Shaping a nanobody against a plant peptidyl-prolyl isomerase

The starting design is a nanobody that meets its target, a peptidyl-prolyl cis-trans isomerase from a flowering plant, with all three CDR loops. Nothing here is measured: the structures are modelled, and each mutation's effect is inferred from the predicted quality of the interface.

Target sequence: MCRIHFTESKLRISVRQGSTIEGLQEFSDQVKKMSNPKVFLDILIGKMKAGRVVMELFADITPKTVENFRALCTGEKGIGISGKPLHYKGSAFHRIIPSFMCQGGDFTNGNGTGGESIYGAKFADENFRVKHTGPGVLSMANAGPNTNGSQFFICTEKTTWLDGKHVVFGKVVDGYSVVKEMEKVGSGSGKTSATVVIEDCGQITEN

Starting nanobody: QVQLQESGGGLVQPGGSLRLSCAASGTIISRIAIGWYRQAPGKERELVASINPYGRIYYAESVEGRFTISRDNVKNTLYLQMNSLKPEDTAMYYCRDIMAFSWGQGTQVTVSS

This is the structural model for those sequences.
Amino acid sequence: MCRIHFTESKLRISVRQGSTIEGLQEFSDQVKKMSNPKVFLDILIGKMKAGRVVMELFADITPKTVENFRALCTGEKGIGISGKPLHYKGSAFHRIIPSFMCQGGDFTNGNGTGGESIYGAKFADENFRVKHTGPGVLSMANAGPNTNGSQFFICTEKTTWLDGKHVVFGKVVDGYSVVKEMEKVGSGSGKTSATVVIEDCGQITEN
Amino acid sequence: QVQLQESGGGLVQPGGSLRLSCAASGTIISRIAIGWYRQAPGKERELVASINPYGRIYYAESVEGRFTISRDNVKNTLYLQMNSLKPEDTAMYYCRDIMAFSWGQGTQVTVSS
Repeated sequence: MCRIHFTESKLRISVRQGSTIEGLQEFSDQVKKMSNPKVFLDILIGKMKAGRVVMELFADITPKTVENFRALCTGEKGIGISGKPLHYKGSAFHRIIPSFMCQGGDFTNGNGTGGESIYGAKFADENFRVKHTGPGVLSMANAGPNTNGSQFFICTEKTTWLDGKHVVFGKVVDGYSVVKEMEKVGSGSGKTSATVVIEDCGQITEN
Repeated sequence: QVQLQESGGGLVQPGGSLRLSCAASGTIISRIAIGWYRQAPGKERELVASINPYGRIYYAESVEGRFTISRDNVKNTLYLQMNSLKPEDTAMYYCRDIMAFSWGQGTQVTVSS
């Protein structure tokens, strides 16, 4: 078996059965996934601290979309064109539909009509390579093709009809139970029975 | 390009019935989560009824039991059957993909004696 296992050894490609080349590709894919940024949202439901949602952002697949979301979590870009901070901190999940998704990220208007990207008001759909496969999928809300701003949603169900229309760029990797608590205060119309707010957010840095 | 055209509104007496239609082009009705919204004068738009590709249906509490959403996949058309109409059902009615932002012209429903 000519699989390559990297801890301290040099990379070597040998002409053998095709499994050596496949093994190198699998290793390269794992390294890229290990470098994907992680971000957190600390959720307040009404007056109660509901906990932390941690998300992996697929920088290896949608780097431009990921960089927008990551920077809006840290607030590092300062003030946007709207005159408001480019920052999710303090913004609401304004539309929560049980057995579908939780939507937020409108830090300019708070009601689904606003938001702004770090690149300007809107930016293009980067690609549709990742599908809406189930709960915990993180995807961009929009108003039609190439209208990504800052609004996003976290799926609570498989939503395959959104494939090819909304850019998937990450997934929840910890704290999905918090998303389930958010879902409980939603409704069929999306109106929430208690406020759902991002009390704090940022990037998780690992040593 | 996606186009949704509402029709079927009009003037009706309390207790009467209307059927609204939404003809679609550039999209397939059975492949989207689509619904009927309404906006009364001076009020915010509200979702009245919706149906998703899995057949899950939502009704606002104010219309449940009186309104029925349906779709005809051959005609690519969404319907809202409105029975037992009340004056408070008076509004401009719109159909649209519930994930979209844009609004069409709508169709006016007026319930008065």

Numbering runs sequentially along each chain, without an antibody scheme. Residues belong to the binder unless marked as the target's.

Ala33 of CDR1 and Asn52, Pro53 and Tyr54 of CDR2 gather around target Trp161, which sits in a helix. Further along CDR2, Arg56 forms a salt bridge with target Glu157, and Tyr58 rests on the loop at target Gly188 and Ser189. In CDR3, Ile98 makes a backbone hydrogen bond to target Arg95, Ile98 and Met99 lie against target Phe100, and Phe101 meets target Ala143. Each step mutates the best design so far, called the parent.

1. P53E/Y58K changes two CDR2 residues: Pro53, against target Trp161, and Tyr58, against target Gly188 and Ser189. Relative to the parent, the variant is predicted to be a far poorer binder. It has no reliable pose from which to read contacts. Both mutations replace a ring with a flexible, charged side chain, which may suit these uncharged patches badly.

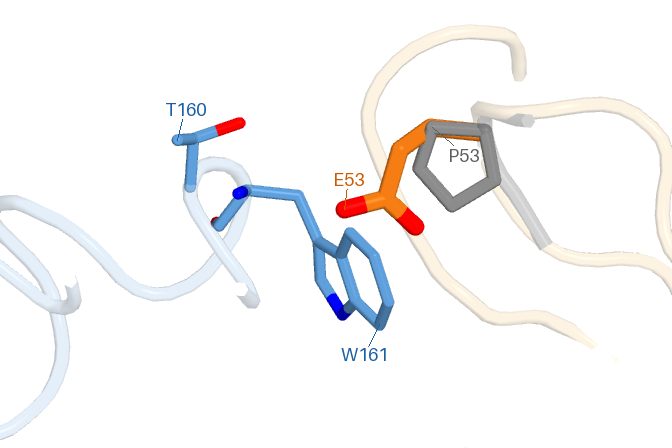
P53E near target Thr160 and Trp161, with the variant laid onto the parent's pose; in the close-ups, old side chains are gray, new ones orange and target residues blue. These views use one predicted model apiece and draw its polar contacts as dashes; only those that persist from model to model count as bonds in the text.

2. R31S/F101R alters Arg31 of CDR1, which only grazes target Trp161, and Phe101, which lies against target Ala143. Predicted binding increases, and the variant becomes the parent. Ser31 stays marginal, while Arg101 contacts target Asn142 and Ala143 and hydrogen-bonds to the former's backbone. That bond may help, but so may removing Arg31; the two effects cannot be separated.

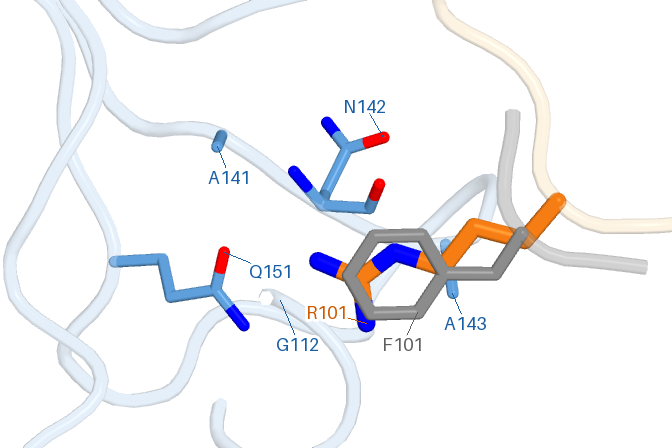
F101R beside target Asn142 and Ala143.

3. M99Y/R101H replaces Met99, nestled among target Phe100, Phe153 and Leu162, and Arg101, bonded to target Asn142. The expected grip is much looser than before. The model settles on no convincing arrangement. Tyrosine may be too rigid for methionine's hydrophobic niche, or histidine too short to reproduce arginine's bond.

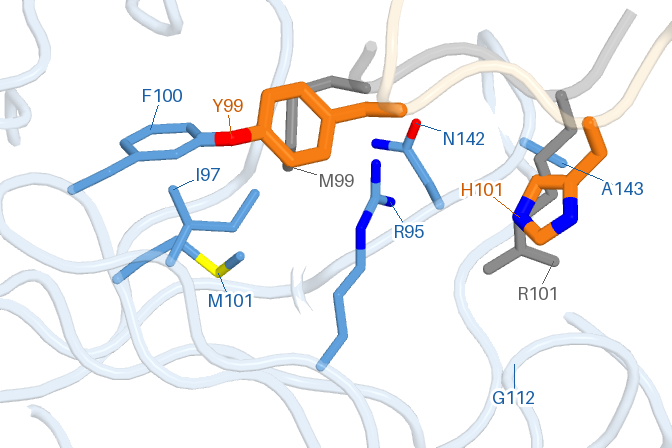
M99Y/R101H with target Arg95, Ile97, Phe100, Asn142 and Ala143.

4. R101P changes only the arginine that lies along target Asn142 and Ala143. Modelled in complex with the target, the variant appears to be a weaker binder. Pro101 still touches target Ala143 but loses all contact with target Asn142, including the hydrogen bond. Its short reach is a likely cause, and it may also constrain the CDR3 backbone.

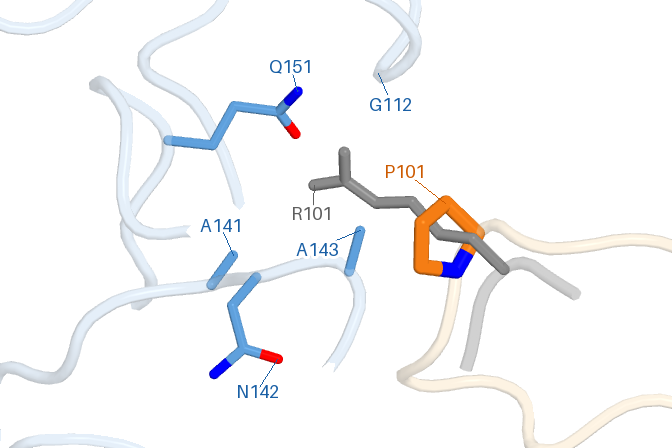
R101P beside target Asn142 and Ala143.

5. P53V/R101L puts branched hydrocarbons in place of Pro53, at target Trp161, and Arg101, at target Asn142 and Ala143. With these in place, predicted binding falls sharply. No dependable pose emerges. Valine keeps proline's nonpolar character but not its hold on the backbone, which may matter to CDR2, though Leu101 could also be responsible.

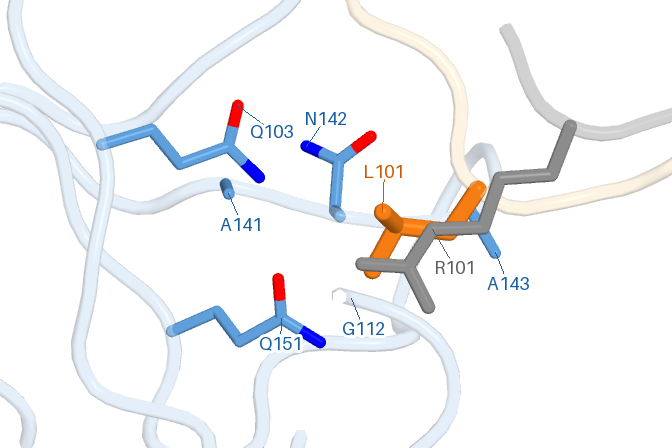
R101L near target Gln103, Asn142 and Ala143.

6. P53R/R101S revisits the same proline against target Trp161 and the same arginine against target Asn142 and Ala143. The pair makes the nanobody a much poorer binder in the prediction. Its placement is again uncertain. Every variant so far that lacks Pro53 has fared badly, which is suggestive, but each carries a second mutation.

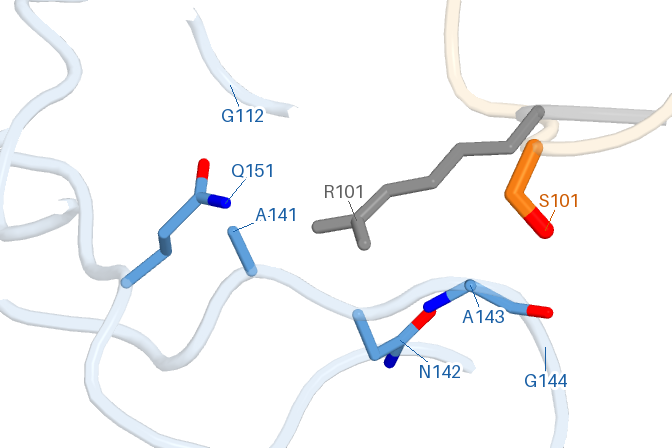
R101S near target Asn142, Ala143 and Gly144, with the variant laid onto the parent's pose.

7. A33Y/R101F enlarges Ala33, which touches target Trp161, and returns Arg101, bonded to target Asn142, to phenylalanine. The computed change in binding is an increase, so both mutations carry forward. Tyr33 reaches target Phe100 as well as Trp161, while Phe101 lies against target Asn142 and Ala143 without the hydrogen bond. Added aromatic packing at position 33 plausibly contributes, though it is not isolated here. A good design evidently does not require Arg101.

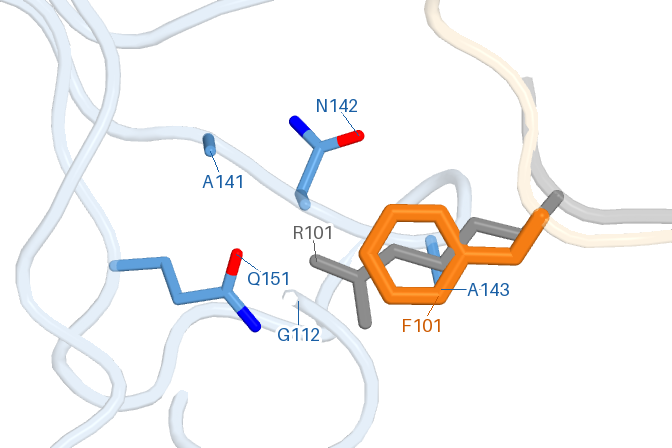
R101F beside target Asn142 and Ala143.

8. Y33R/F101Y changes Tyr33, against target Phe100 and Trp161, and Phe101, against target Asn142 and Ala143. This variant's predicted hold is far looser than the parent's. The model cannot place it with confidence. Arginine may bring an unpartnered charge into an aromatic patch, or the hydroxyl added at position 101 may lack room.

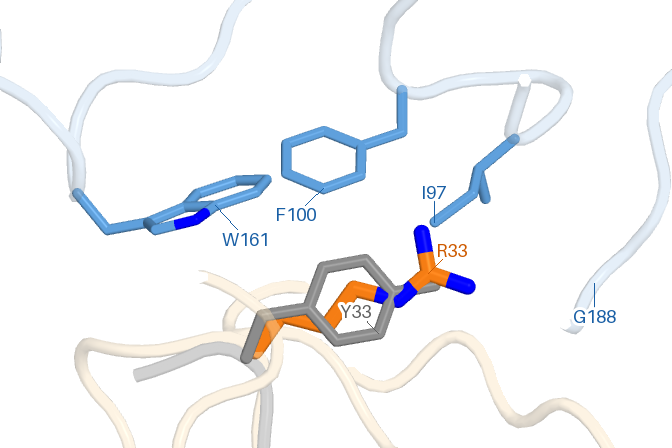
Y33R with target Ile97, Phe100, Trp161 and Gly188.

9. Y33M/Y58N removes two tyrosines, one at target Phe100 and Trp161, the other at target Gly188 and Ser189. In the modelled complex, the variant looks like a much weaker binder. Met33 keeps both partners, but Asn58 retains only target Gly188. Nearby, Asn52 gains contact with target Trp161, and Tyr54 trades its hydrogen bond to the backbone of target Lys158 for one to target Thr160. The two rings may have been holding the loops in a better position.

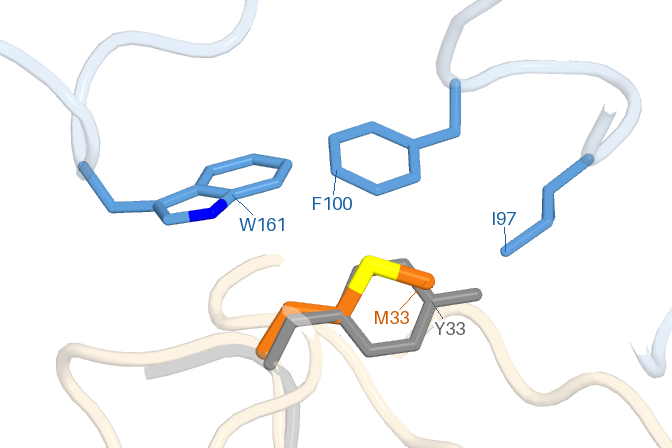
Y33M with target Ile97, Phe100 and Trp161.

10. M99I/F101K alters Met99, touching target Phe100 and Phe153, and Phe101, touching target Asn142 and Ala143. With both mutations, expected binding drops steeply. Ile99 no longer reaches target Phe153, and neighbouring Ile98 comes away from target Phe100. Lys101 keeps target Ala143 and bonds to the backbone of target Gly112, but leaves target Asn142. The new hydrogen bond seemingly cannot offset looser packing along CDR3.

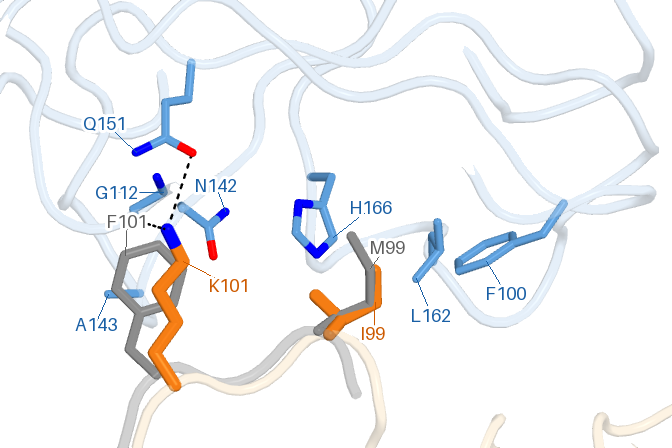
M99I/F101K with target Phe100, Gly112, Asn142, Ala143 and Leu162.

11. Y33W enlarges the ring lying against target Phe100 and Trp161. Compared with the parent, it yields a far poorer predicted binder. Trp33 keeps both partners and adds target Ile97, so the contacts do not explain the loss. The larger ring may fit awkwardly; touching more of the target is not automatically a gain.

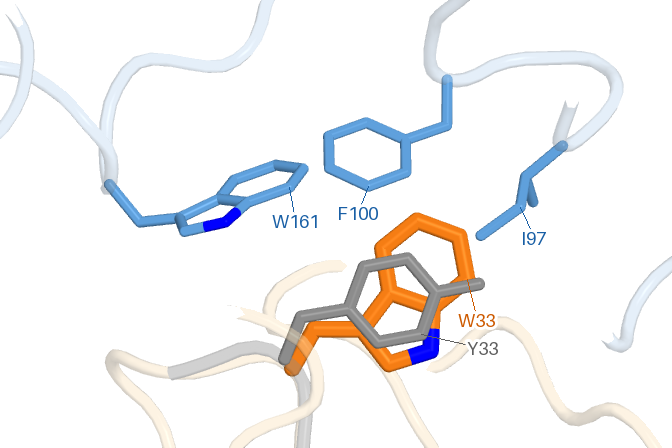
Y33W with target Ile97, Phe100 and Trp161.

12. P53A changes only the proline that rests against target Trp161. Computed binding shows a large decrease. Ala53 still touches that tryptophan, so contact alone is not enough. Proline probably supplies a better-fitting surface or stiffens CDR2, either of which would also fit steps 1, 5 and 6.

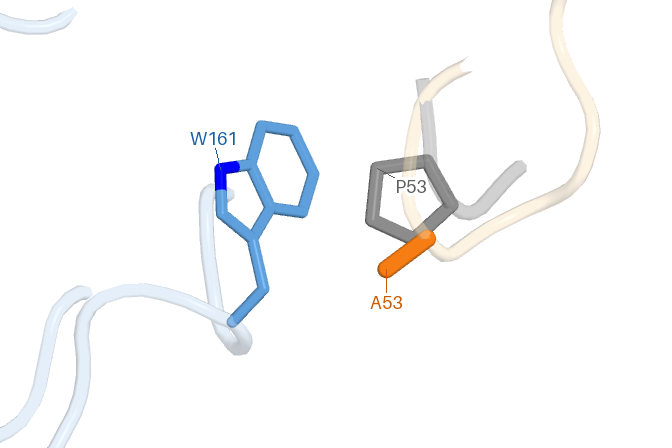
P53A beside target Trp161.

13. S31L/Y54Q replaces Ser31, which skims target Trp161, and Tyr54, which lies against that residue and hydrogen-bonds to the backbone of target Lys158. The modelled grip is much looser than before. Leu31 only brushes target Trp161 and Lys165, while Gln54 keeps the tryptophan contact but loses the bond. Position 54 is the likelier cause, since position 31 remains peripheral.

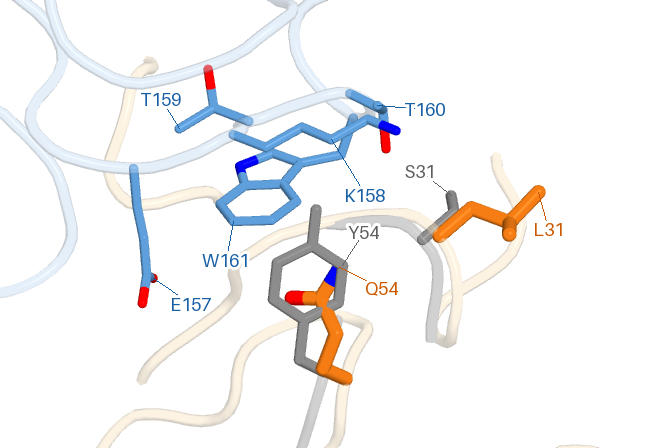
S31L/Y54Q with target Glu157 through Trp161.

14. Y58W enlarges the ring resting on target Gly188 and Ser189. Modelled with the target, the variant appears to be a stronger binder and becomes the parent. Trp58 keeps the same partners, while Met99 loses contact with target Phe153. No new partner explains the gain, but glycine leaves the backbone accessible, and a broad indole may cover it better.

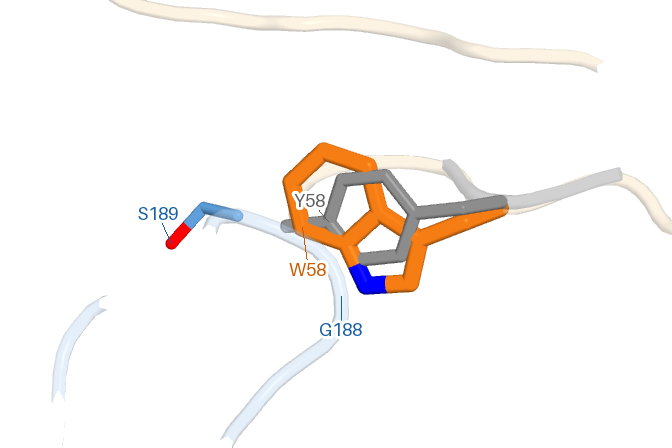
Y58W beside target Gly188 and Ser189.

15. Y54D replaces a tyrosine that now lies against target Glu157 and Trp161 and bonds to the backbone of target Lys158. With aspartate there, predicted binding falls a long way. Asp54 makes no lasting contact. It is probably too short to do tyrosine's work, and its charge may be repelled by target Glu157.

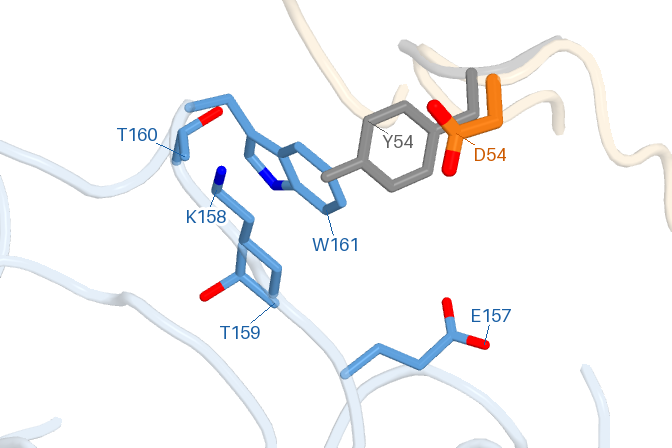
Y54D with target Glu157 through Trp161.

16. R56S removes the arginine that pairs with target Glu157 and hydrogen-bonds to the backbone of target Ser99. Relative to the parent, the result is predicted to be a poorer binder. Ser56 holds on to neither partner. This site seems to reward a long, positively charged side chain.

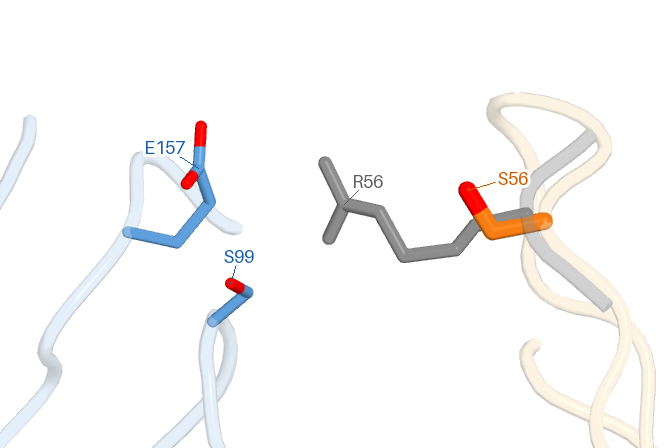
R56S with target Ser99 and Glu157.

17. Y54S/F101V shrinks Tyr54, engaged with target Glu157, Lys158 and Trp161, and Phe101, against target Ala143. The expected change in binding is a decrease. Ser54 has no stable partner, Val101 keeps target Ala143, and Met99 regains target Phe153. Losing the tyrosine is the likely cost. The drop is milder than with Y54D, perhaps because serine is uncharged, though neutral glutamine also fared very badly alongside S31L.

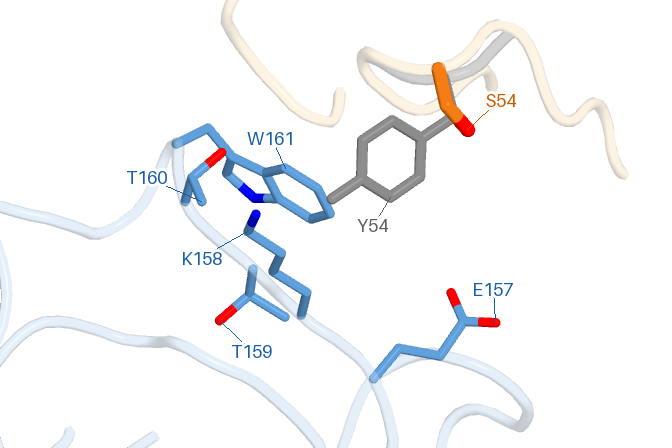
Y54S with target Glu157 through Trp161.

18. Y33F/W58K takes the hydroxyl from Tyr33, now against target Phe100, and replaces Trp58, against target Gly188 and Ser189. The variant's computed grip is far looser than the parent's. Phe33 touches target Phe100 and Trp161, while Lys58 leaves its loop to bond with the backbone of target Pro98. Framework Glu44 gains a salt bridge to target Lys191 and Leu47 meets target Gly188, but Tyr54 loses its bond to target Lys158. Losing the ring at position 58 may shift the binder, although the missing hydroxyl could also matter.

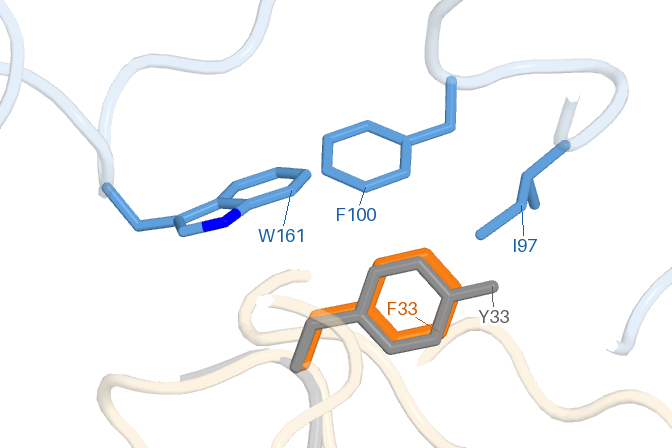
Y33F with target Ile97, Phe100 and Trp161.

The best design overall comes from step 14 and carries R31S/A33Y/Y58W, with position 101 back at its original phenylalanine. It is predicted to bind far better than the start, through a confidently modelled interface that includes framework Leu47 against target Ser189.

Final nanobody: QVQLQESGGGLVQPGGSLRLSCAASGTIISSIYIGWYRQAPGKERELVASINPYGRIWYAESVEGRFTISRDNVKNTLYLQMNSLKPEDTAMYYCRDIMAFSWGQGTQVTVSS

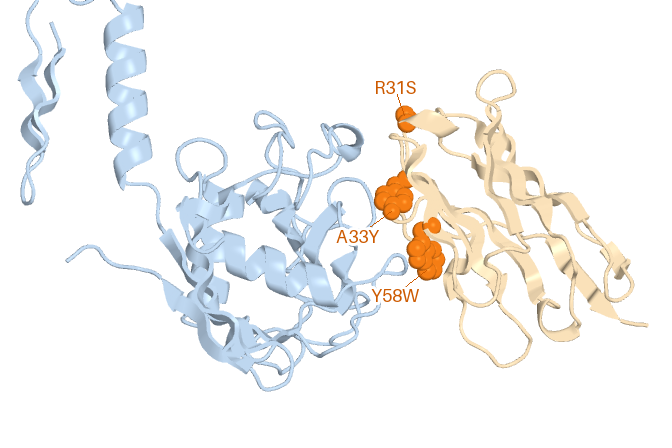
The final complex, with the target pale blue, the binder pale orange and side chains that differ from the start as orange spheres.

Against this target, the predictions favor ring-shaped side chains at well-defined sites, supported by polar anchors. Single mutations give the clearest guidance: Pro53 against target Trp161, Tyr54 to pack there and reach the backbone of target Lys158, Arg56 to pair with target Glu157, and Trp58 over target Gly188 and Ser189. Beside target Phe100, position 33 does best with tyrosine, and tryptophan is strongly disfavored.

In CDR3, the favored designs keep Ile98, with its backbone bond to target Arg95, and Met99 against target Phe100, though Met99 is only ever changed in pairs. Position 101 accommodates phenylalanine or arginine near target Ala143, with proline less suitable. Ser31 is peripheral, and its own benefit is unproven. The predictions argue against replacing Pro53, shortening the side chains at 54 or 56, and giving up the ring at 58, even when new hydrogen bonds or salt bridges appear in exchange.